# Mutating a minibinder against threonylcarbamoyl-AMP synthase

The target was threonylcarbamoyl-AMP synthase from Pseudomonas putida: MVSSFRVQQAAREIRAGAVIAYPTEAVWGLGCDPWNEDAVYRLLALKSRPVDKGLILIADNIRQFDFLFEDFPEDWIDRMGSTWPGPNTWLVPHQDLLPEWVTGQHDTVALRVSDHPVVRELCALVGPLISTSCNPGGRPAAKTRLRVEQYFHGQLDLVLGGALGGRKNPSVIRNLATGEVVRPG

The starting design was a helical minibinder of 94 residues: GLEEAKRIAYRSLKKIIHLVKPLNKKGLHALQFIRYEVSQGGGYLELVEMVRESLKELKKVISKSNFKKVKAIAEEAIELIKEVKKEDKKERAQ

A model of the two together, with the target as the first chain:
């Protein structure tokens, strides 16, 4: 069980450029401050993931993404809001408003508002976070803290404890502008 | 009111981002972050200072010719924010 004190500690570490592991709905997540170039490249190195693939931003509430939504049609905002918080990831035009170490070579960015209490409390303190599965490339996502330790022994700045949510499957991925389901849930 | 002033800052910084994108990556990254900082709130003074900060970051990394274009956009935004502030104060006094 994770305390508010532990989440506040994690928030301070993130602001200082930490790469941390934390529980999410289905799997353990790996994250850092999206605005910290060094932190993001450290995270990518841990995963052996090329920067051009892009990363997901996760948040406590849709308003944390408002800076990306200027001039969006109201029905786009309504579509995202009707699925959030929840297991829906939207591919959203980023309009060059995010650095390439977040967006990769894509013209969209993947956004999700989590319903996991640890994620929500953390993002409420620090804003949107980089989120990706907590595993090196080519390996299964970690579903236990023990697996996180096995994958990354000594290499993470913090492993924030807590229970996974109860979901079995990753989120649905949808393209906002086209409505296309890119990955079913 | 303050929401209108934030919209002015947002629009000006987005224009500047698109102008700077082909010119200088360090400047682009600074602008992206400053614009995000606008989303975190602040009063009229903070909005003006954030737009001014964008000019400070760019002055050393883009050409004088391109900086002149960016400066014109930023100064217009600052003047509009100040006008919104002035009208907001006038309305509150009535």
């Amino acid at each position: 069980m994770v305390s508010s004190f532990r989440v506040q500690q994690a928030a301070r570490e993130i602001r200082a450029g930490a790469v941390i592991a934390y529980p999410t709905e289905a799997v353990w997540g790996l994250g850092c401050d999206p605005w910290n170039e060094d932190a993001v490249y450290r995270l990518l190195a841990l995963k052996s993931r090329p920067v051009d693939k892009g990363l997901i931003l996760i948040a406590d509430n849709i308003r944390q993404f408002d800076f990306l939504f200027e001039d969006f049609p109201e029905d786009w905002i309504d579509r995202m809001g009707s699925t959030w918080p929840g297991p829906n990831t939207w591919l959203v035009p980023h309009q060059d408003l995010l650095p390439e170490w977040v967006t990769g070579q894509h013209d969209t960015v993947a956004l999700r508002v989590s319903d996991h209490p640890v994620v929500r409390e953390l993002c409420a303190l620090v804003g949107p976070l980089i989120s990706t599965s907590c595993n090196p490339g080519g390996r299964p996502a970690a579903k236990t803290r023990l697996r996180v330790e096995q994958y990354f022994h000594g290499q993470l700045d913090l492993v924030l404890g807590g229970a996974l949510g109860g979901r079995k499957n990753p989120s649905v991925i949808r393209n906002l502008a086209t409505g296309e389901v890119v990955r079913p849930g | 009111g303050l929401e209108e002033a934030k919209r002015i800052a947002y629009r000006s910084l987005k224009k500047i981002i698109h102008l700077v994108k082909p010119l200088n990556k360090k400047g682009l990254h600074a602008l992206q972050f400053i614009r995000y900082e606008v989303s975190q709130g602040g009063g009229y003074l903070e909005l003006v200072e954030m737009v001014r900060e964008s000019l400070k970051e760019l002055k050393k990394v883009i050409s004088k010719s391109n900086f002149k274009k960016v400066k014109a956009i930023a100064e217009e935004a600052i003047e509009l924010i100040k006008e919104v502030k002035k009208e907001d104060k006038k309305e509150r006094a009535q």

The site on the target combined a hydrophobic patch (Trp35, Phe67, Leu97, Leu98 and Pro99) with acidic residues, including Glu70, Asp71, Asp96 and Glu100. The binder's first helix met mostly polar groups, while its second covered the patch. All structures here were computed, and every verdict on binding came from a prediction of the interface, not from a measurement. Each design was made from the template, meaning the best design so far, which at first was the starting sequence.

1. With tyrosine in place of Arg11 and histidine in place of Arg35, the binder ranked lower than the template. Arg11, on the first helix, had formed salt bridges with the target's Glu70 and Asp71. Arg35, on the second, had paired with Glu70 and hydrogen-bonded to the backbone of target Phe67. The replacements still touched the target, and Tyr11 hydrogen-bonded to Asp71, but largely neutral rings probably suited this acidic spot less well, even with binder Arg7 stepping in to pair with Glu70.

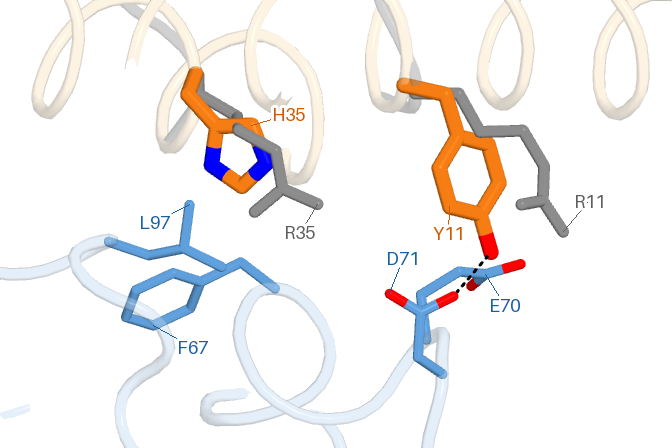
Tyrosine in place of Arg11 and histidine in place of Arg35, with old side chains gray, new ones orange, and target Phe67, Glu70, Asp71 and Leu97 blue. The close-ups each come from a single predicted structure, whose polar contacts are dashed; only those that persist from model to model count as bonds in the text.

2. Asparagine in place of Lys21 and lysine in place of Tyr36 brought a large predicted loss. Lys21 had linked the first helix to target Asp96 by a salt bridge, and Tyr36, on the second, had rested against the target's Trp35, Phe67 and Pro128. The new binder could not be placed reliably, so its contacts were unknown. Removing a charge pair and putting a charge on a hydrophobic surface were both plausible causes.

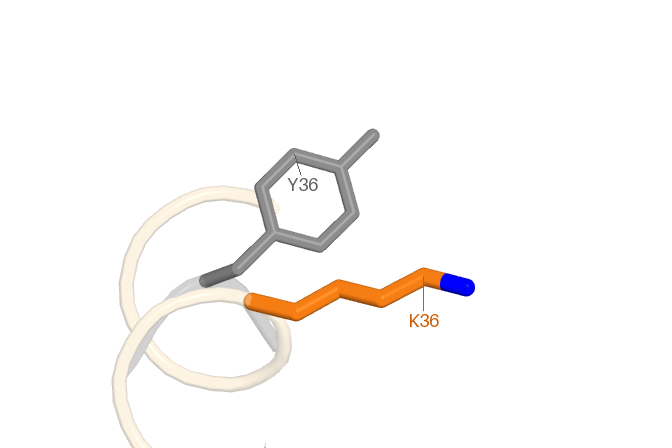
Lysine in place of Tyr36, with the old binder superimposed on the new pose.

3. Tryptophan in place of both Phe33 and Ser39 left the ranking about the same. On the second helix, Trp33 lay against target Trp35 just as phenylalanine had. Ser39 had touched only the target's Phe67, whereas Trp39 also reached Arg63, Gln64 and Asp66. The wider footprint brought no net benefit, perhaps because the binder's His29 and Gln32 lost touch with target Pro99.

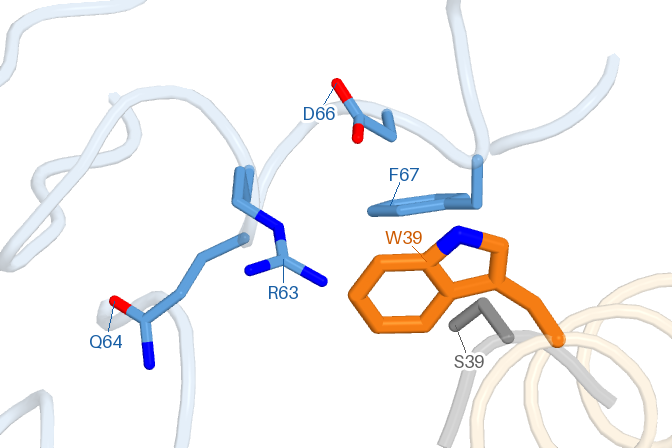
Tryptophan in place of Ser39, beside target Arg63, Gln64, Asp66 and Phe67.

4. A design with isoleucine in place of Tyr10 and asparagine in place of Arg11 was predicted to bind worse. Tyr10 had leaned on target Phe67, and Arg11 had paired with Glu70 and Asp71; their shorter successors only grazed Glu70. Farther along the first helix, Lys14 gave up target Gln95 and picked up Glu70. The missing arginine charge was a likely cause, though the two mutations were not separated.

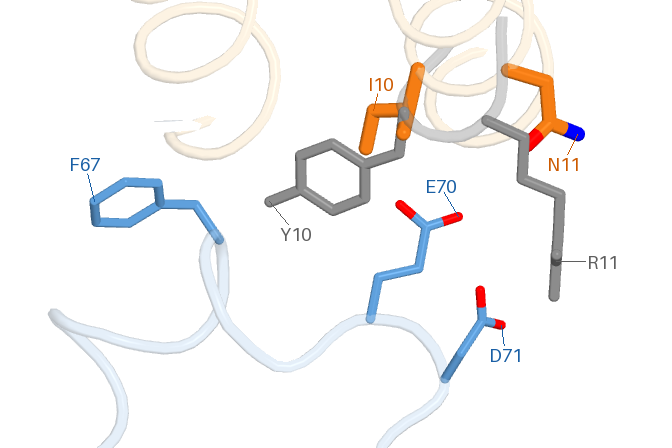
Isoleucine in place of Tyr10 and asparagine in place of Arg11, with target Phe67, Glu70 and Asp71.

5. Histidine in place of Met50 and lysine in place of Glu75 made no real difference to predicted binding. These positions, on the binder's third and fourth helices, had no lasting contact with the target before or after. Binder Ser39 slipped off target Phe67 at no evident cost.

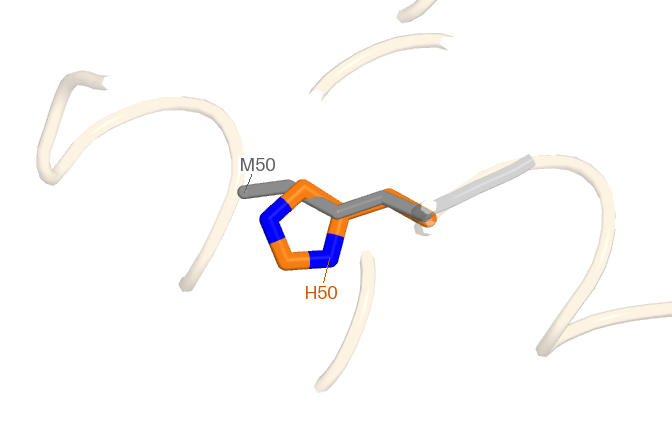
Histidine in place of the binder's Met50.

6. The modelled interaction got much weaker with histidine in place of Tyr10, phenylalanine in place of Gln32 and tryptophan in place of Phe33. His10 and Trp33 kept their predecessors' partners, target Phe67 and Trp35. Gln32, on the second helix, had sat on the hydrophobic patch while hydrogen-bonding to the backbone of target Asp96 and Leu98. Phenylalanine preserved the packing but had no amide to make those bonds. That seemed the likeliest problem, although the first helix also lost some packing and its Lys6 came near the like charge of target Arg63.

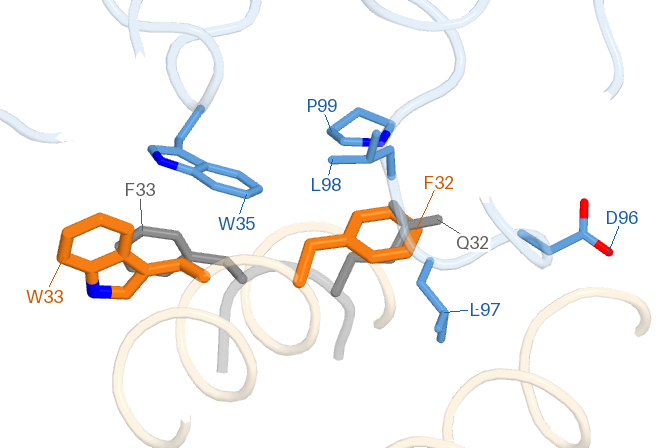
Phenylalanine in place of Gln32 and tryptophan in place of Phe33, with target Trp35, Asp96, Leu97, Leu98 and Pro99.

7. Leucine in place of His18, methionine in place of Gln32 and leucine in place of Ser39 were predicted to destabilize the complex greatly. His18, on the first helix, had hydrogen-bonded to the backbone of target Gln95, close to where Gln32 held the same loop, and Ser39 had touched target Phe67. No trustworthy arrangement emerged for the new complex. Nonpolar side chains could not have replaced those backbone bonds, which may explain the loss.

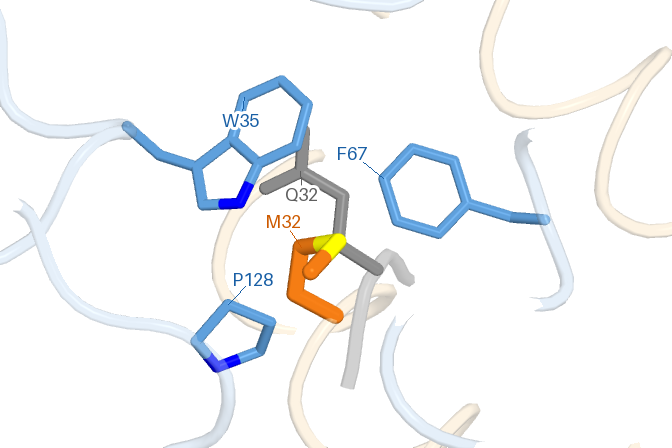
Methionine in place of Gln32, with the old binder overlaid on the new pose and target Trp35, Phe67 and Pro128 drawn.

8. Phenylalanine in place of Ser39, on its own, gave a slight predicted gain. The ring kept serine's contact with target Phe67 and extended to Gln64 and Asp66, probably burying more surface. Size alone seemed an incomplete explanation, since tryptophan had reached the same residues in design 3, alongside another mutation, without a gain. This design became the template.

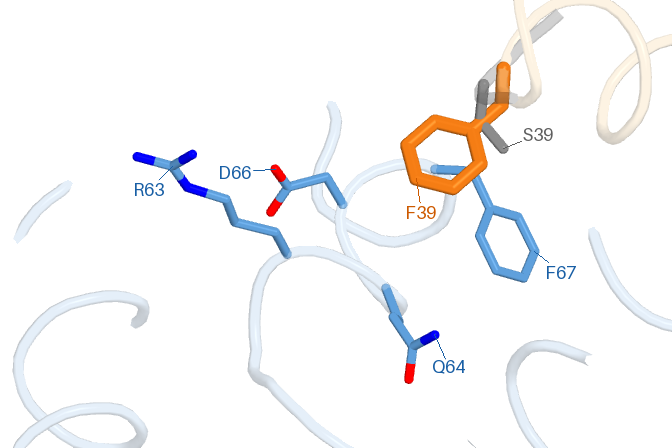
Phenylalanine in place of Ser39, beside target Arg63, Gln64, Asp66 and Phe67.

9. With lysine in place of Arg35, the design ranked lower than the new template. Lysine reproduced the salt bridge to target Glu70, the hydrogen bond to the Phe67 backbone and the packing against Leu97, so its own contacts did not explain the drop. Elsewhere, binder Lys14 lost Leu97 and Gln32 gained target Trp35. Arginine's broad, flat charged group may simply have fitted its partners with better geometry.

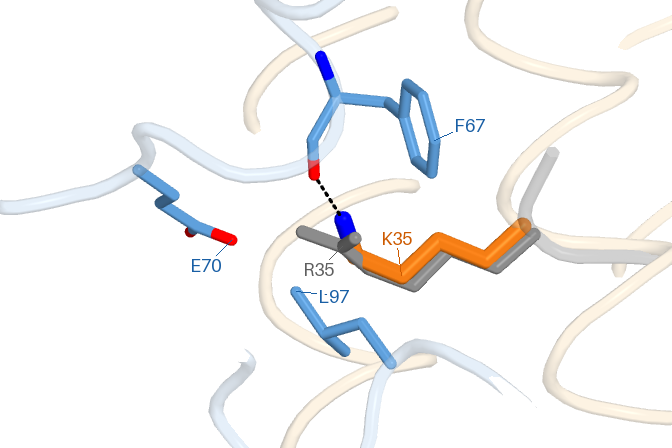
Lysine in place of Arg35, with target Phe67, Glu70 and Leu97.

10. Leucine in place of Tyr10 and tyrosine in place of Phe33 made the modelled interaction stronger. In the template, Tyr10 had rested against target Glu70, which leucine only brushed. Tyr33 kept the aromatic contact with target Trp35. No new contact accounted for the gain, and neither mutation could take the credit alone, but position 10 evidently did not need a ring. Both were carried forward with Phe39.

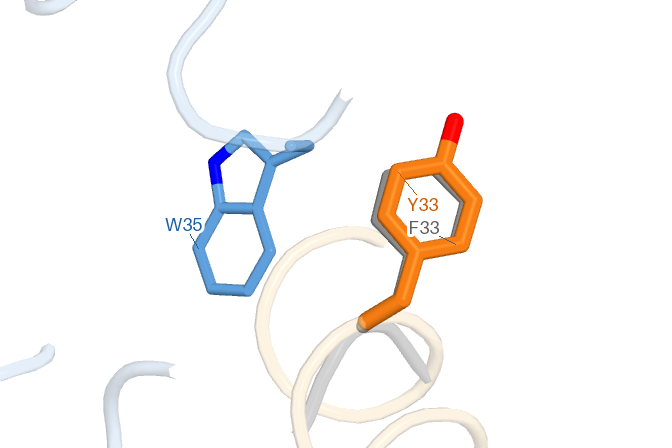
Tyrosine in place of Phe33, next to target Trp35.

11. Serine in place of Ala77 produced neither a predicted gain nor a loss. Both residues stayed clear of the target on the fourth helix. Binder Lys14 acquired a hydrogen bond to the backbone of target Glu70 without moving the ranking, and the template was kept.

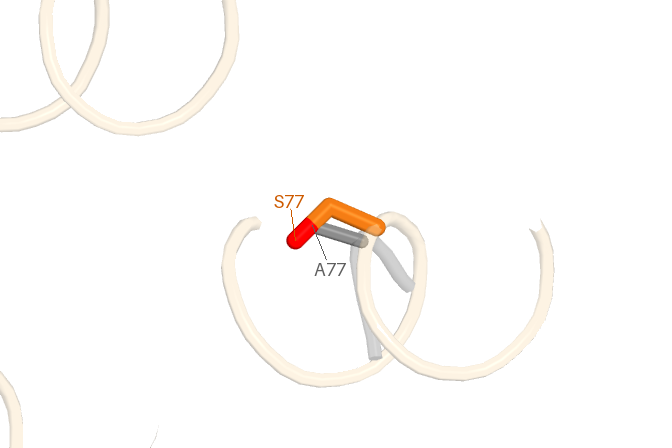
Serine in place of the binder's Ala77.

12. Combining lysine in place of Arg7 with serine in place of Ala77 gave a design that ranked about level with the template. Although position 7 belonged to the first helix, neither it nor position 77 held on to the target before or after, and the swap preserved the positive charge.

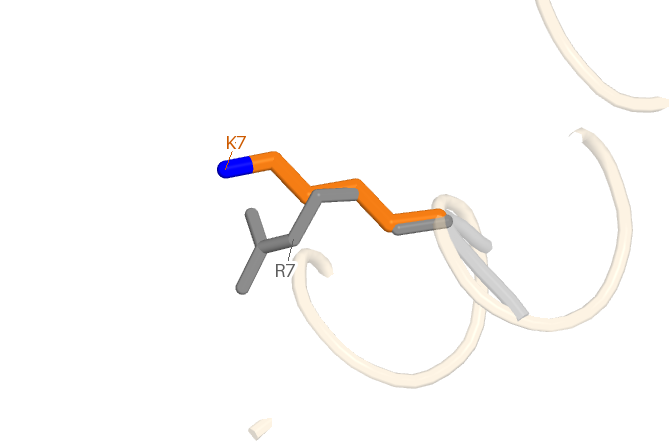
Lysine in place of the binder's Arg7.

13. Lysine in place of Arg7, tried alone, left predicted binding essentially unchanged. Neither side chain engaged the target consistently. The contrast with design 9 was instructive: the same exchange had been costly at an arginine that sat in the interface.

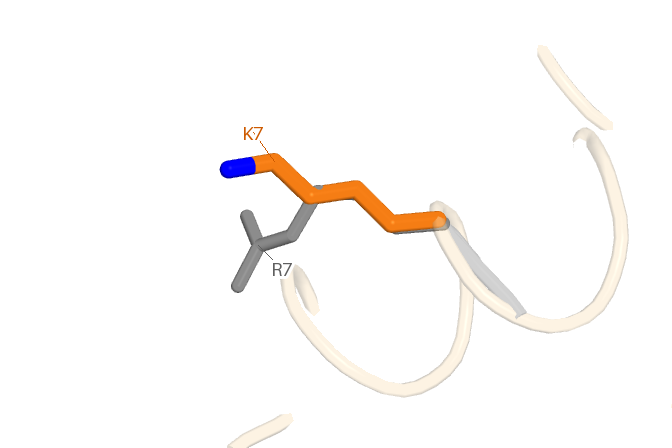
Lysine in place of Arg7 as a single mutation.

14. With threonine in place of Ser54, the binder was predicted to bind about as well as before. This third-helix position remained out of contact. Binder Lys14 gained a salt bridge to target Glu70, and Gln32 settled against target Trp35, showing that contacts could shift between models with little consequence. The template stayed as it was.

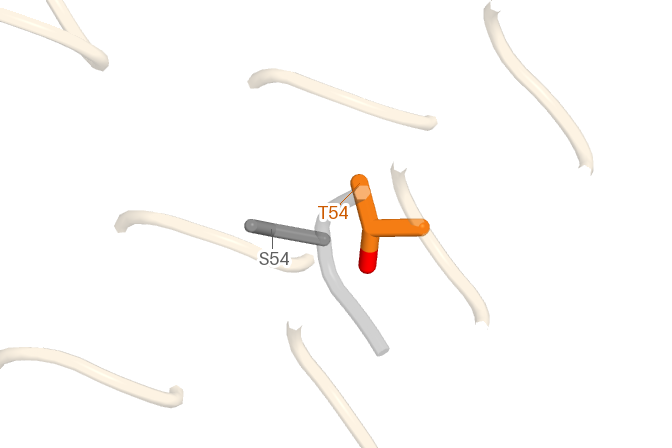
Threonine in place of Ser54, with the old binder superimposed on the new pose.

15. Lysine in place of each of Arg7, Glu37 and Gln40 left the modelled interaction about as strong as the template's. None of these binder positions, on the first and second helices, made a persistent contact in either form. Binder Lys14 reached the backbone of target Glu70 and Lys25 touched Glu100, but extra positive charge without a direct partner appeared to offer little.

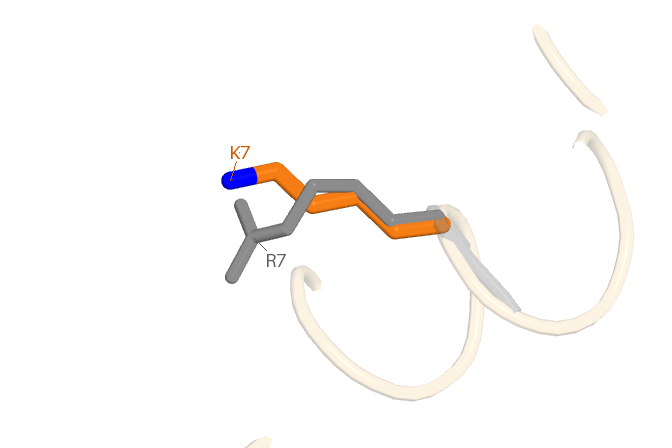
The binder's position 7, with lysine in place of arginine.

16. Aspartate in place of Asn24, arginine in place of His29 and tyrosine in place of Arg35 ranked far lower. Position 24, in a binder loop, stayed off the target. On the second helix, Arg29 remained against target Trp101 and exchanged histidine's hydrogen bond to Glu100 for salt bridges with the target's Glu37 and Glu100. Tyr35 lay against target Phe67 and Leu97 but lost arginine's salt bridge and backbone bond. Given design 9, losing Arg35 probably contributed, though the other mutations may have deepened the fall.

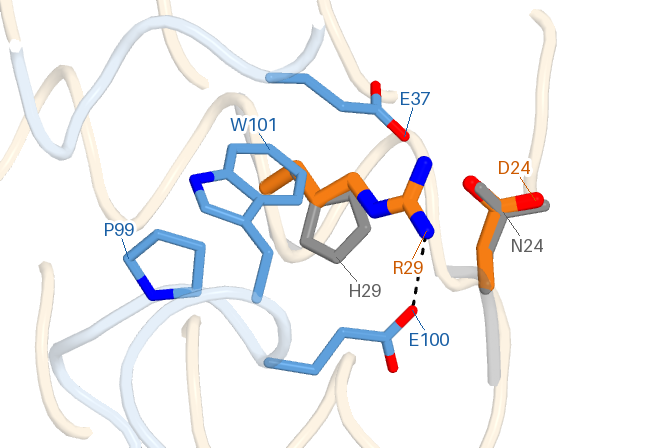
Arginine in place of His29 and aspartate in place of Asn24, with target Glu37, Pro99, Glu100 and Trp101.

17. Lysine in place of Ile8, leucine in place of Glu46 and threonine in place of Ser54 were predicted to stabilize the complex slightly. Position 8 lay on the first helix and the others on the third. None had a stable contact with the target before or after, so the contacts offered no explanation, and Thr54 alone had been neutral. An indirect effect on helix packing or overall charge was possible. All three were kept.

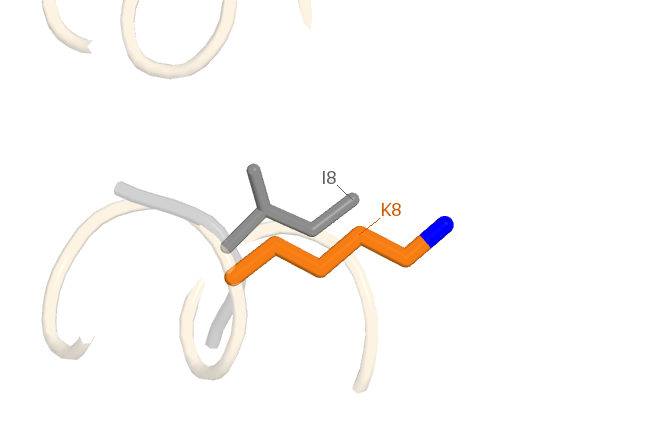
Lysine in place of the binder's Ile8.

Design 17 was the best overall, carrying Lys8, Leu10, Tyr33, Phe39, Leu46 and Thr54. It ranked far higher than the start, and its interface was predicted with confidence. Its sequence was: GLEEAKRKALRSLKKIIHLVKPLNKKGLHALQYIRYEVFQGGGYLLLVEMVRETLKELKKVISKSNFKKVKAIAEEAIELIKEVKKEDKKERAQ

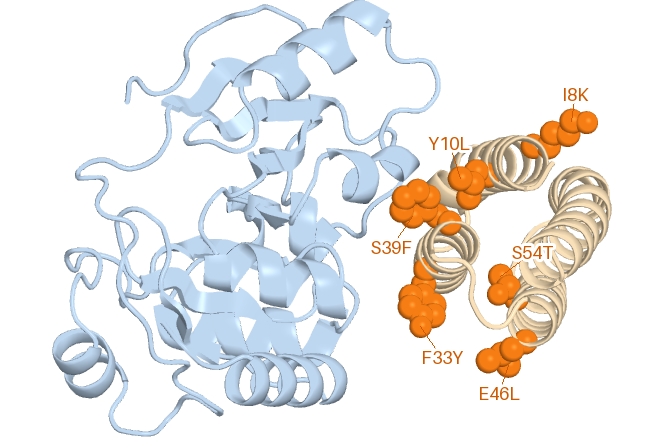
The whole final complex, with the target pale blue, the binder pale orange and the side chains that differ from the start as orange spheres.

The predictions favored a binder that placed positive charges directly against the target's acids. Arginine at binder position 35 was the clearest case, joining target Glu70, Leu97 and the Phe67 backbone in a role that even lysine filled less well. Arginine also appeared preferable at 11, facing target Glu70 and Asp71, although it was only changed alongside other residues. The binder's Lys14, Lys21 and Lys25 paired with Asp71, Asp96 and Glu100, respectively.

Along the target's loop from Gln95 to Pro99, the favored designs kept side chains able to hydrogen-bond to backbone, namely histidine at 18 and glutamine at 32, with His29 meeting target Glu100 nearby. Over the target's Trp35 and Phe67 they carried aromatic rings: tyrosine at 33 and 36, and phenylalanine at 39, the only mutation to give a predicted gain by itself, albeit a slight one.

The predictions argued against replacing either interface arginine. On the evidence of combined mutations, they also disfavored making positions 18 and 32 nonpolar, or giving up Lys21 while putting a charge at 36. Changes away from the interface mostly did little, and the best designs added aromatic packing while leaving the central salt bridges and backbone hydrogen bonds intact.